# Nanobody contacts with a Verrucomicrobiales FHA domain

The target is an FHA domain-containing protein from a Verrucomicrobiales bacterium.

Target sequence: MRSRMGIQISYQFKGRWKIRQFGDNQVVIGRPNSQSSVDIDLSPDTTVSRLHARIWSDKGQFWVEDLDSRYGTTVNGGKLVGRTKVSNQDTIVIGETTVKVDDLPANE

Starting nanobody, numbered sequentially along the chain: QVQLQESGGGLVQAGGSLRLSCVASGRIDSSTIMVWFRQAPGKERKFVAAIDDGYPDYAESVKGRFTISRDNAKNTVHLQMNSLKPEDTAVYYCHSLNYAPWKHYWGKGTQVTVSS

Backbone model:
């Protein structure tokens, strides 16, 4: 039985927010092609790399890591180098797409 | 802060319809995304539908069957559920996301049971 809350990812690119949920503790984000896969496809945003960033939860703490993307990842306007801790109060920008992370309540 | 109250759940035969409502205690405006999630027994909570201003989005499993709508003047969001299937049986949760500033709230849920 999973003992951790799932991950809610909300993202917006030039218009409207989309919401996704994940039961696993890691979410890979990018713009895939026939040779790569991601958990969240940000294809409308052409500044997003094929494998751009990942977000995961470890012991109740969210992390974000840039995966050596072409145009980078920012957290609260600052360019991300490697990985950092984030909460739902932080704003993540992947390419030009705004991303927010939240806990999903668990069935306990 | 916002409190959310769902209503409209119940027991319905497969193929039937239900309309869920969610009333917010606080103002819903253009910076508020209203969302429905659902949770079946023993399963994780899953996205059903969202509406950002006038722009809805749906999980693939409900497209064409469910319609989300909102009435900001009444602080209310609705989920019209048609062609219901036993797989739609779940507690349905209203969820709001304010993105300026980023804050989120959950309702207590309303049970929907679809019998075959």
């Amino acid at each position: 039985m999973r003992s951790r809350m799932g991950i809610q990812i909300s993202y917006q690119f030039k218009g409207r927010w989309k919401i996704r949920q994940f039961g696993d503790n890691q979410v890979v984000i990018g713009r895939p092609n026939s040779q790569s896969s991601v958990d969240i496809d940000l294809s409308p945003d052409t500044t997003v790399s094929r494998l751009h960033a990942r977000i995961w939860s470890d012991k109740g703490q969210f992390w974000v890591e840039d995966l050596d993307s072409r145009y980078g990842t920012t957290v609260n306007g600052g360019k991300l180098v490697g990985r950092t801790k984030v909460s739902n109060q932080d704003t993540i920008v992947i390419g030009e797409t705004t991303v927010k992370v939240d806990d999903l309540p668990a069935n306990e | 802060q916002v409190q959310l109250q769902e209503s409209g759940g119940g027991l319905v035969q497969a193929g039937g319809s239900l309309r869920l409502s969610c009333v917010a205690s606080g103002r819903i405006d253009s910076s508020t995304i209203m969302v429905w999630f659902r949770q079946a027994p023993g399963k994780e909570r899953k996205f059903v539908a969202a509406i950002d201003d006038g722009y809805p989005d749906y999980a693939e499993s409900v497209k064409g069957r469910f319609t989300i709508s909102r009435d900001n003047a009444k602080n209310t969001v609705h989920l019209q559920m048609n062609s219901l299937k036993p797989e739609d049986t779940a507690v349905y949760y209203c969820h709001s996301l304010n993105y300026a500033p980023w804050k989120h709230y959950w309702g207590k849920g309303t049970q929907v049971t679809v019998s075959s």

All structures here, and all judgments of whether a change helps, hurts or preserves binding, come from computation rather than measurement.

## CDR1 and CDR3

The first mutant combines I33H and W102H and is a far poorer predicted binder, with no reliable pose. In the parent, CDR1 Ile33 rests against the target's Trp17, while CDR3 Trp102 contacts target Ser10, Trp17, Asn88 and Lys100 and hydrogen-bonds to target Asp102. Histidine is more polar than either and smaller than tryptophan, so both replacements could weaken the packing.

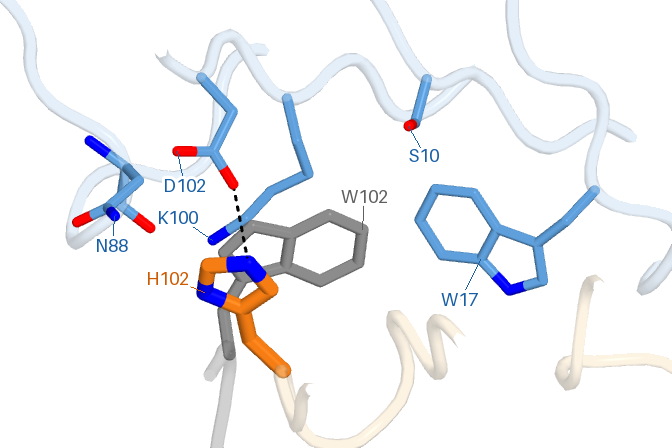
W102H beside target Ser10, Trp17, Asn88, Lys100 and Asp102, with the old side chain gray, the new one orange and target residues blue. The close-ups each come from a single predicted structure, whose polar contacts are dashed; the discussion ignores those that don't recur across predictions.

With I33D and L97F, the modelled interface deteriorates severely, and the binder cannot be placed with confidence. Aspartate puts a charge where isoleucine met the target's Trp17, and phenylalanine adds a rigid ring where CDR3 Leu97 met target Ile19. Either might be responsible, and the starting design remains the parent.

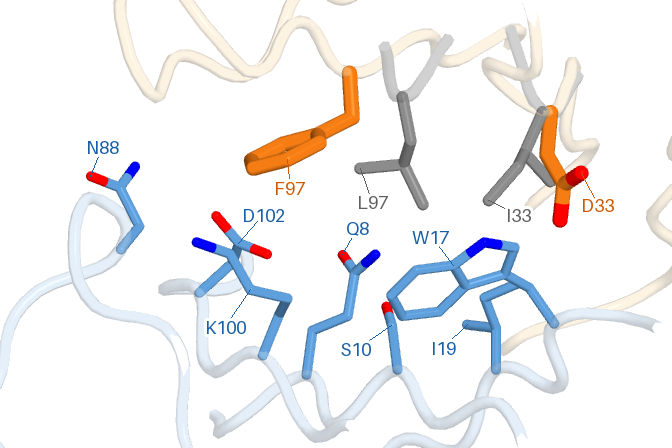
L97F and I33D laid onto the parent's pose, near target Ser10, Trp17 and Ile19.

The pair G54E and Y99T scores above the parent and is carried forward. CDR2 position 54 has no consistent target contact as glycine or glutamate, and CDR3 Thr99 lies against the target's Trp17 as the tyrosine did. An aromatic ring seems unnecessary there, but the contacts do not explain the gain.

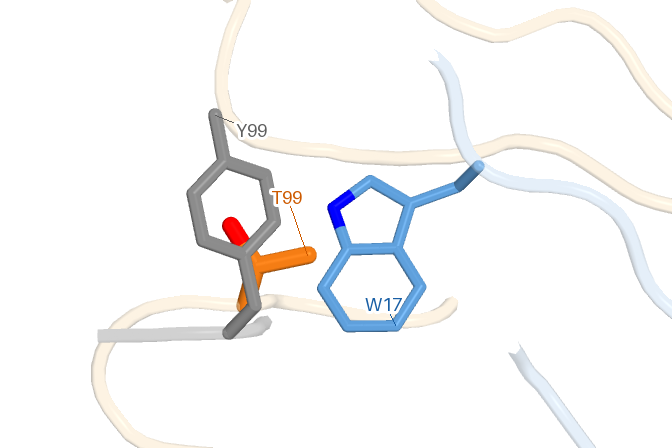
Y99T next to target Trp17.

## The CDR loops and the framework face

D57Y with H104N is predicted to be highly damaging. CDR2 Asp57 lies along the target's Lys18, whereas tyrosine only grazes target Trp17. In CDR3, Asn104 keeps the histidine's hydrogen bond to target Asp102 but not its packing. The framework loosens too: Phe37 and Phe47 leave target Ile19, and Lys46 leaves target Gln21. The effects appear to spread beyond the replaced residues.

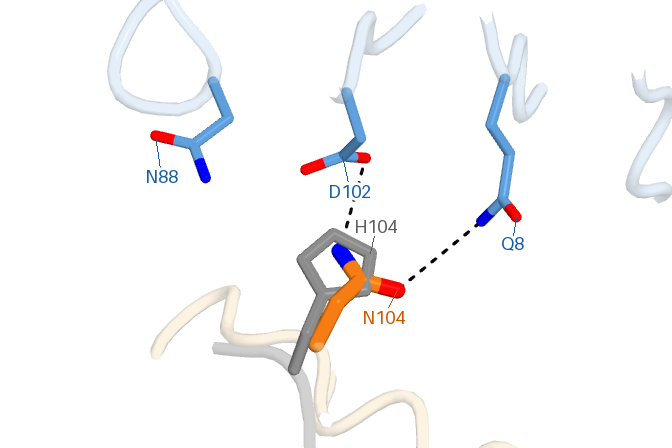
H104N with target Gln8, Asn88 and Asp102.

The modelled interface improves with I33L, D52F and D53N, and this mutant becomes the parent. Leu33 reaches target Ile19 as well as Trp17. In CDR2, Phe52 gives up the aspartate's hydrogen bond to the Trp17 backbone but still packs on that residue, plausibly a good trade beside a large aromatic ring. Position 53 stays out of steady contact.

Nearby, binder Val35 gains target Ile19, Phe37 shifts from target Ile19 and Leu104 to Pro105, and Arg45 forms a backbone hydrogen bond with target Gln21 as Lys46 loses touch with it.

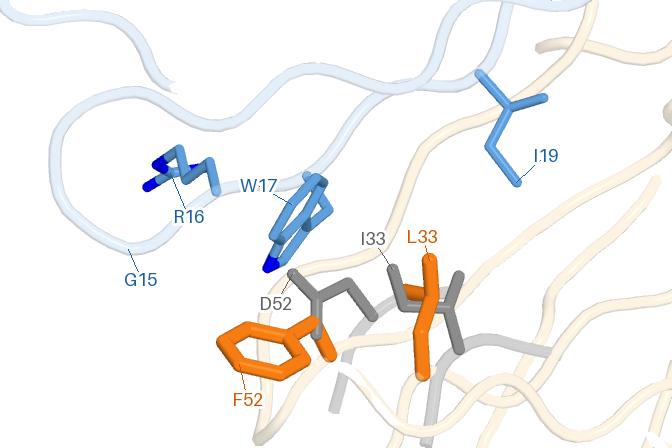
D52F and I33L around target Gly15, Arg16, Trp17 and Ile19.

Adding L97I and P101T in CDR3 gives a better predicted binder, and both are kept. Leu97 only brushed the target's Ser10, and isoleucine has no steady partner. Thr101 just reaches target Gln89, where proline touched nothing consistently. Binder Trp102 also loses a backbone hydrogen bond to Gln89, and His104 stops packing on target Asp102. The contacts therefore do not explain the improvement, although a change in loop shape might.

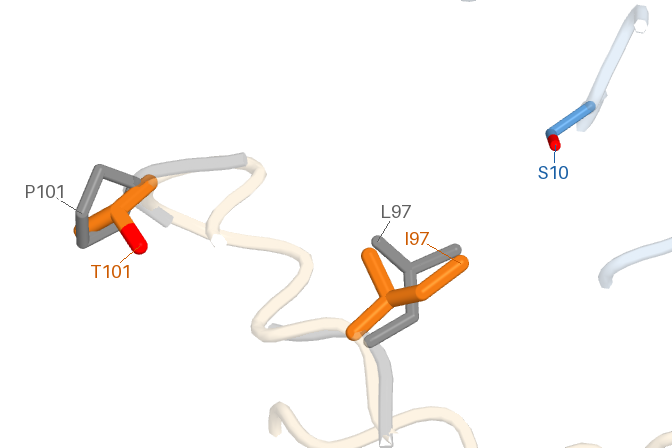
L97I and P101T near target Ser10.

The mutant carrying Y55D and W102A scores far below this new parent and has no dependable pose. CDR2 Tyr55 packs against the target's Arg16; aspartate could complement that charge but lacks the ring's flat surface. Alanine removes the indole with which binder Trp102 spans target Ser10, Trp17, Asn88 and Lys100 and bonds to Asp102. That looks like the greater loss, though the two are not separated.

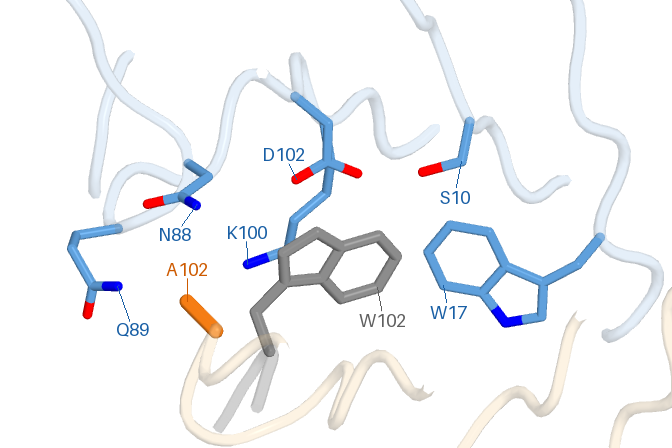
W102A among target Ser10, Trp17, Asn88, Lys100 and Asp102.

## CDR2 and the target's Arg16 to Gln21 strand

L33N, V35I and D57T together make a much poorer predicted binder, with no credible placement. In the current parent, Asp57 packs on target Lys18, hydrogen-bonds to the Ile19 backbone and forms a salt bridge with Arg20, which neutral threonine cannot do. In CDR1, asparagine also makes the contact with target Trp17 polar, and isoleucine adds bulk against target Ile19.

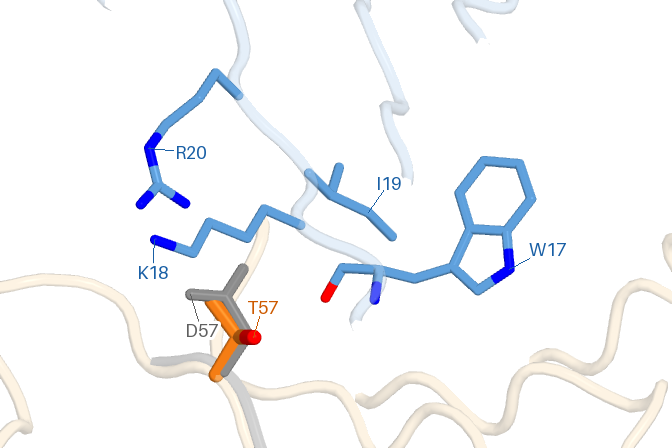
D57T laid onto the parent's pose, beside target Trp17, Lys18, Ile19 and Arg20.

Combining D57F with T99A is likewise predicted to be very damaging, and the pose is uncertain. Phenylalanine's side chain can supply neither the hydrogen bond to target Ile19 nor the charge for Arg20. Alanine, meanwhile, offers the target's Trp17 less surface than Thr99 does.

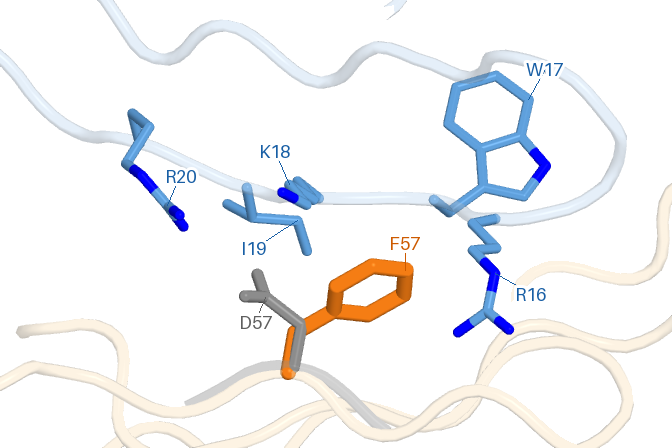
D57F laid onto the parent's pose, along target Arg16 to Arg20.

V35A and F52L shrink two hydrophobic side chains, and the modelled interface deteriorates sharply. Ala35 no longer holds the valine's contact with target Ile19. Leu52 still meets target Trp17 but misses Gly15, which the phenylalanine now also touches. Since Asp57 and Trp102 are retained, this suggests that nonpolar coverage of the strand matters in its own right.

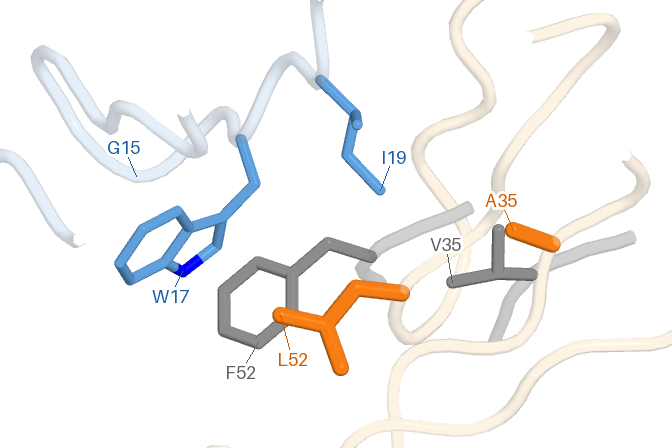
F52L and V35A with target Gly15, Trp17 and Ile19.

Paired with D57M, F52L again scores far below the parent, this time without a trustworthy pose. Methionine could lie along the hydrocarbon part of target Lys18, but it has no charge to offer Arg20. Leucine presumably covers less of target Gly15 and Trp17 than phenylalanine does.

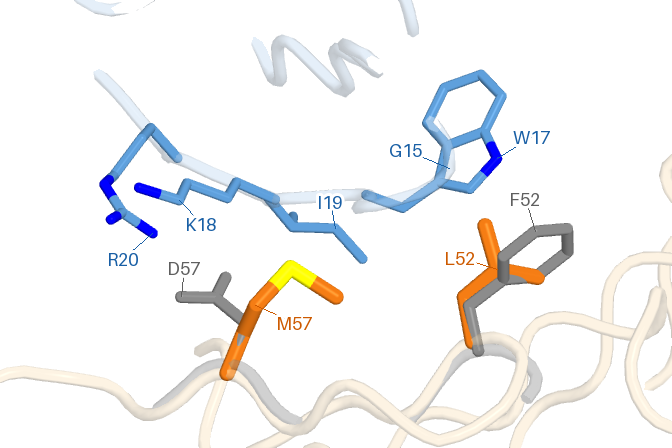
D57M and F52L laid onto the parent's pose, near target Gly15, Trp17, Lys18 and Arg20.

V35I with D57P is a far poorer predicted binder, and no convincing complex emerges. Proline removes the carboxylate that engages target Arg20 and also restricts the CDR2 backbone. Isoleucine might crowd target Ile19, but both mutants containing it also lose Asp57, so its own effect is unknown.

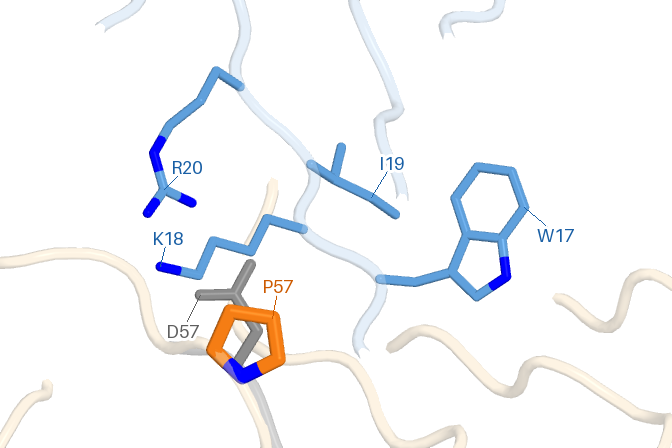
D57P laid onto the parent's pose, facing target Trp17, Lys18, Ile19 and Arg20.

The neighboring CDR2 replacements D57T and Y58W are predicted to be strongly damaging. Thr57 keeps target Lys18 and packs on Trp17, but its hydrogen bond moves from the Ile19 backbone to that of Trp17, and the Arg20 salt bridge disappears. Trp58 lacks even the tyrosine's light touch on Arg20.

Elsewhere, binder Phe37 exchanges target Gln8 for Gln21, Arg45 loses its bond to Gln21, and Trp102 leaves target Ser10. His104 regains packing on target Asp102, but the new contacts apparently do not compensate.

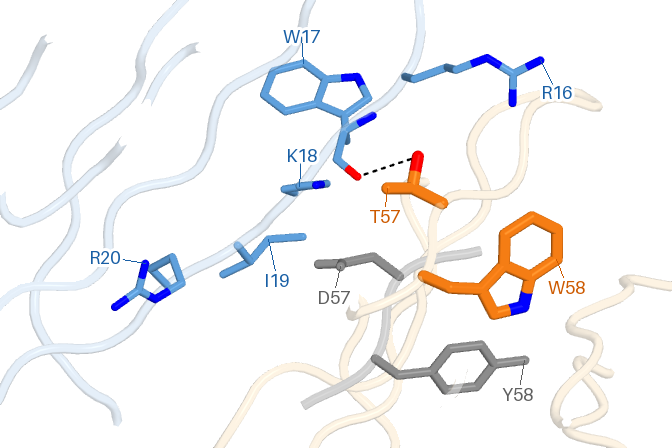
D57T and Y58W along target Arg16 to Arg20.

## Around the target's Trp17

Restoring two starting residues with L33I and F52D gives a poorer predicted binder. Ile33 touches target Trp17 and Ile19, while Asp52 recovers its hydrogen bond to the Trp17 backbone but loses Gly15. Binder Val35 leaves target Ile19, Phe37 returns from target Gln8 and Pro105 to Ile19 and Leu104, and Lys46 regains target Gln21. Because Asn53 is still present, the result supports Leu33 and Phe52 as a useful pair, without showing which contributes more.

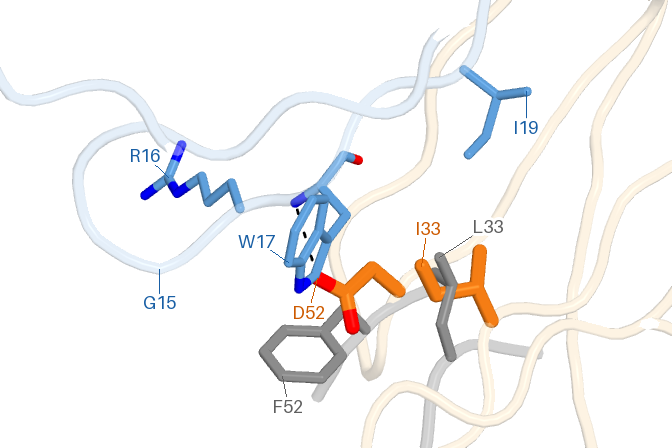
F52D and L33I around target Gly15, Arg16, Trp17 and Ile19.

With D57Y and W102D, the mutant falls far below the parent and cannot be positioned reliably. Tyrosine removes the binder's salt bridge to target Arg20. Aspartate at binder position 102 sacrifices the indole's broad packing and could repel the target's Asp102, even with target Lys100 nearby.

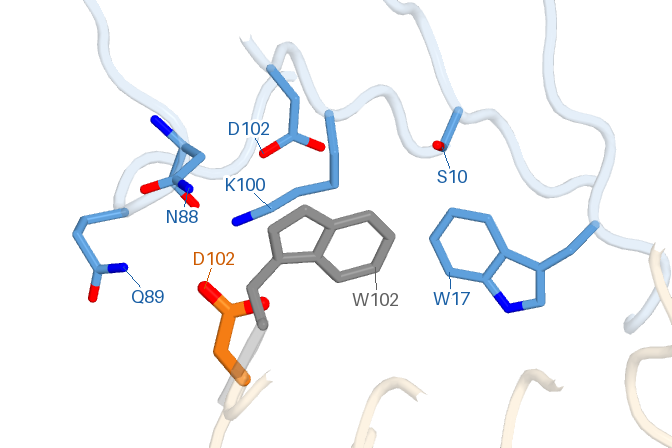
W102D laid onto the parent's pose, among target Ser10, Trp17, Asn88, Lys100 and Asp102.

The triple replacement L33S, F52Y and Y55F is predicted to be severely damaging, and the binder adopts a different pose. Ser33 and Tyr52 leave target Trp17: the serine skims target Leu51, and the tyrosine rests on target Ser37 and Leu51. Phe55 meets target Asn33 instead of Arg16. Losing leucine's nonpolar surface may contribute, but the two aromatic swaps, each differing by just a hydroxyl, cannot be excluded.

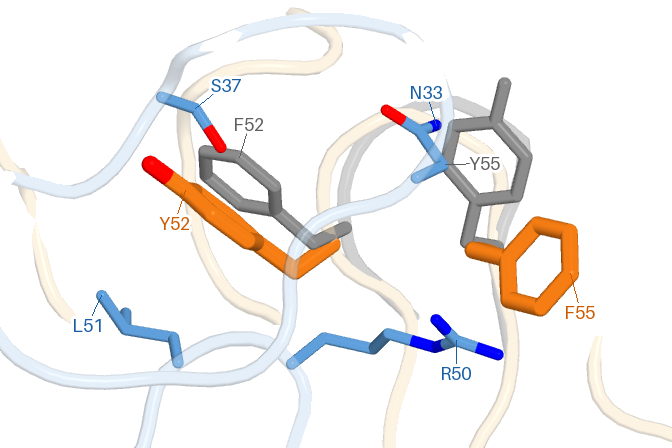
F52Y and Y55F, with the old binder laid onto the new pose, near target Asn33, Ser37, Arg50 and Leu51.

## CDR2 and the target's Arg16, Lys18 and Arg20

L33I plus D57E scores below the parent. Ile33 preserves the contact with target Trp17, and Glu57 still packs on target Lys18. However, the longer acid pairs with Arg16 instead of Arg20 and drops the hydrogen bond to the Ile19 backbone. Binder Phe37 also loses target Gln8. The setback is milder than with the neutral residues at 57, which suggests that both charge and reach count, though the accompanying replacements differ.

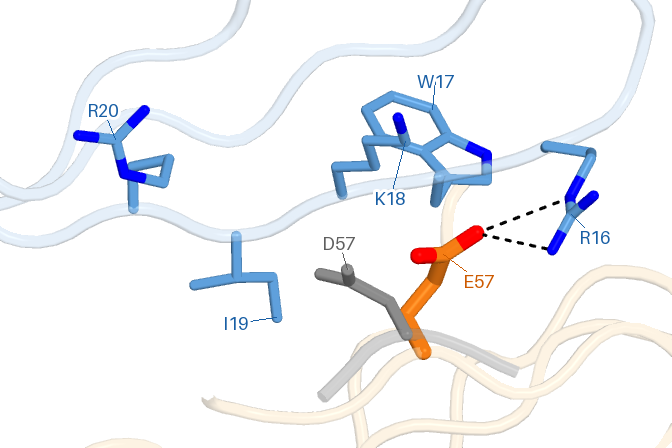
D57E along target Arg16 to Arg20.

The modelled interface deteriorates greatly with D57T and Y58I. Threonine again packs on target Trp17 and Lys18 and bonds to the Trp17 backbone, abandoning Ile19 and Arg20. Ile58 finds no steady partner. Binder Pro56 gains a backbone hydrogen bond with target Arg16, while Phe37 moves from target Gln8 and Pro105 to Gln21, and Arg45 trades its Gln21 bond for contact with target Asn107. A similar result with two very different residues at 58 points toward Thr57, although both mutants also lack Tyr58.

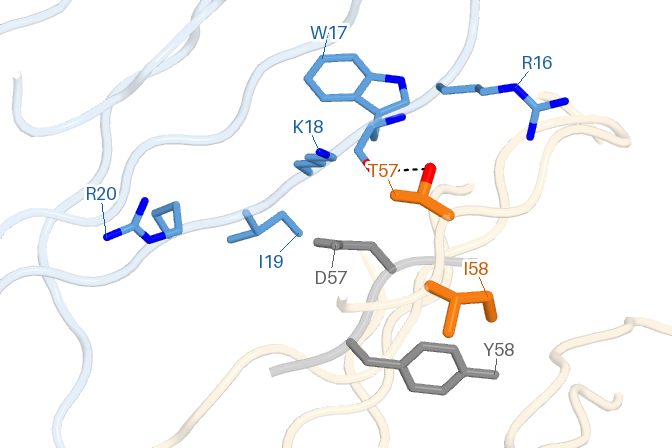
D57T and Y58I beside target Arg16 to Arg20.

F52D, D57E and T99Y together yield a much poorer predicted binder, with no well-defined pose. The mutant loses the phenylalanine over target Gly15 and Trp17, lengthens the acid that paired with Arg20 and returns a bulky ring beside Trp17. Each replacement has already appeared on the losing side of a comparison, so their costs may accumulate.

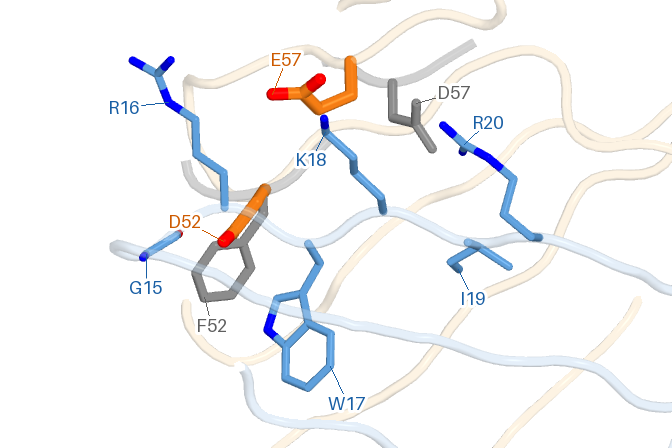
D57E and F52D laid onto the parent's pose, along target Gly15 to Arg20.

## The whole interface

The best design is the parent established by L97I and P101T, which also carries I33L, D52F, D53N, G54E and Y99T. It scores far above the starting nanobody, and its interface is predicted with confidence.

Final sequence: QVQLQESGGGLVQAGGSLRLSCVASGRIDSSTLMVWFRQAPGKERKFVAAIFNEYPDYAESVKGRFTISRDNAKNTVHLQMNSLKPEDTAVYYCHSINTATWKHYWGKGTQVTVSS

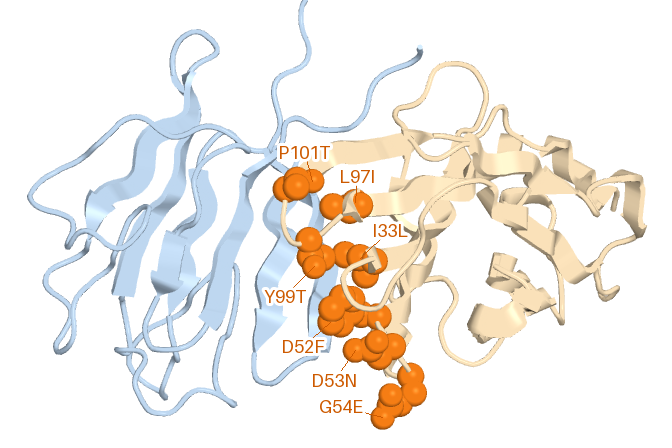
The whole final complex, with the target pale blue, the binder pale orange and side chains that differ from the start as orange spheres.

The predictions favor a binder that surrounds the target's Trp17 and covers Ile19 with well-fitted, largely nonpolar surface. Here that means Leu33, aromatic Phe52 and compact Thr99 against Trp17, with Val35 and Phe47 against Ile19. Trp102 adds a large ring that spans several target residues, and both it and His104 hydrogen-bond to target Asp102.

On the basic stretch of the strand, the models prefer a short acid at binder position 57, able to reach both target Arg20 and the Ile19 backbone, while Tyr55 packs on target Arg16. The framework, never varied here, completes the interface: Arg45 and Phe47 make backbone hydrogen bonds with target Gln21, and Phe37, Arg45 and Trp106 gather around target Pro105. Binder Glu44 pairs with target Arg4, and Gln39 bonds to target Asn107.

Every replacement was tested in combination, so advice on single positions is inference. With that caveat, the predictions favor keeping Asp57 and Trp102, and avoiding polar residues at 33, smaller side chains at 35 and 52, and neutral or longer ones at 57.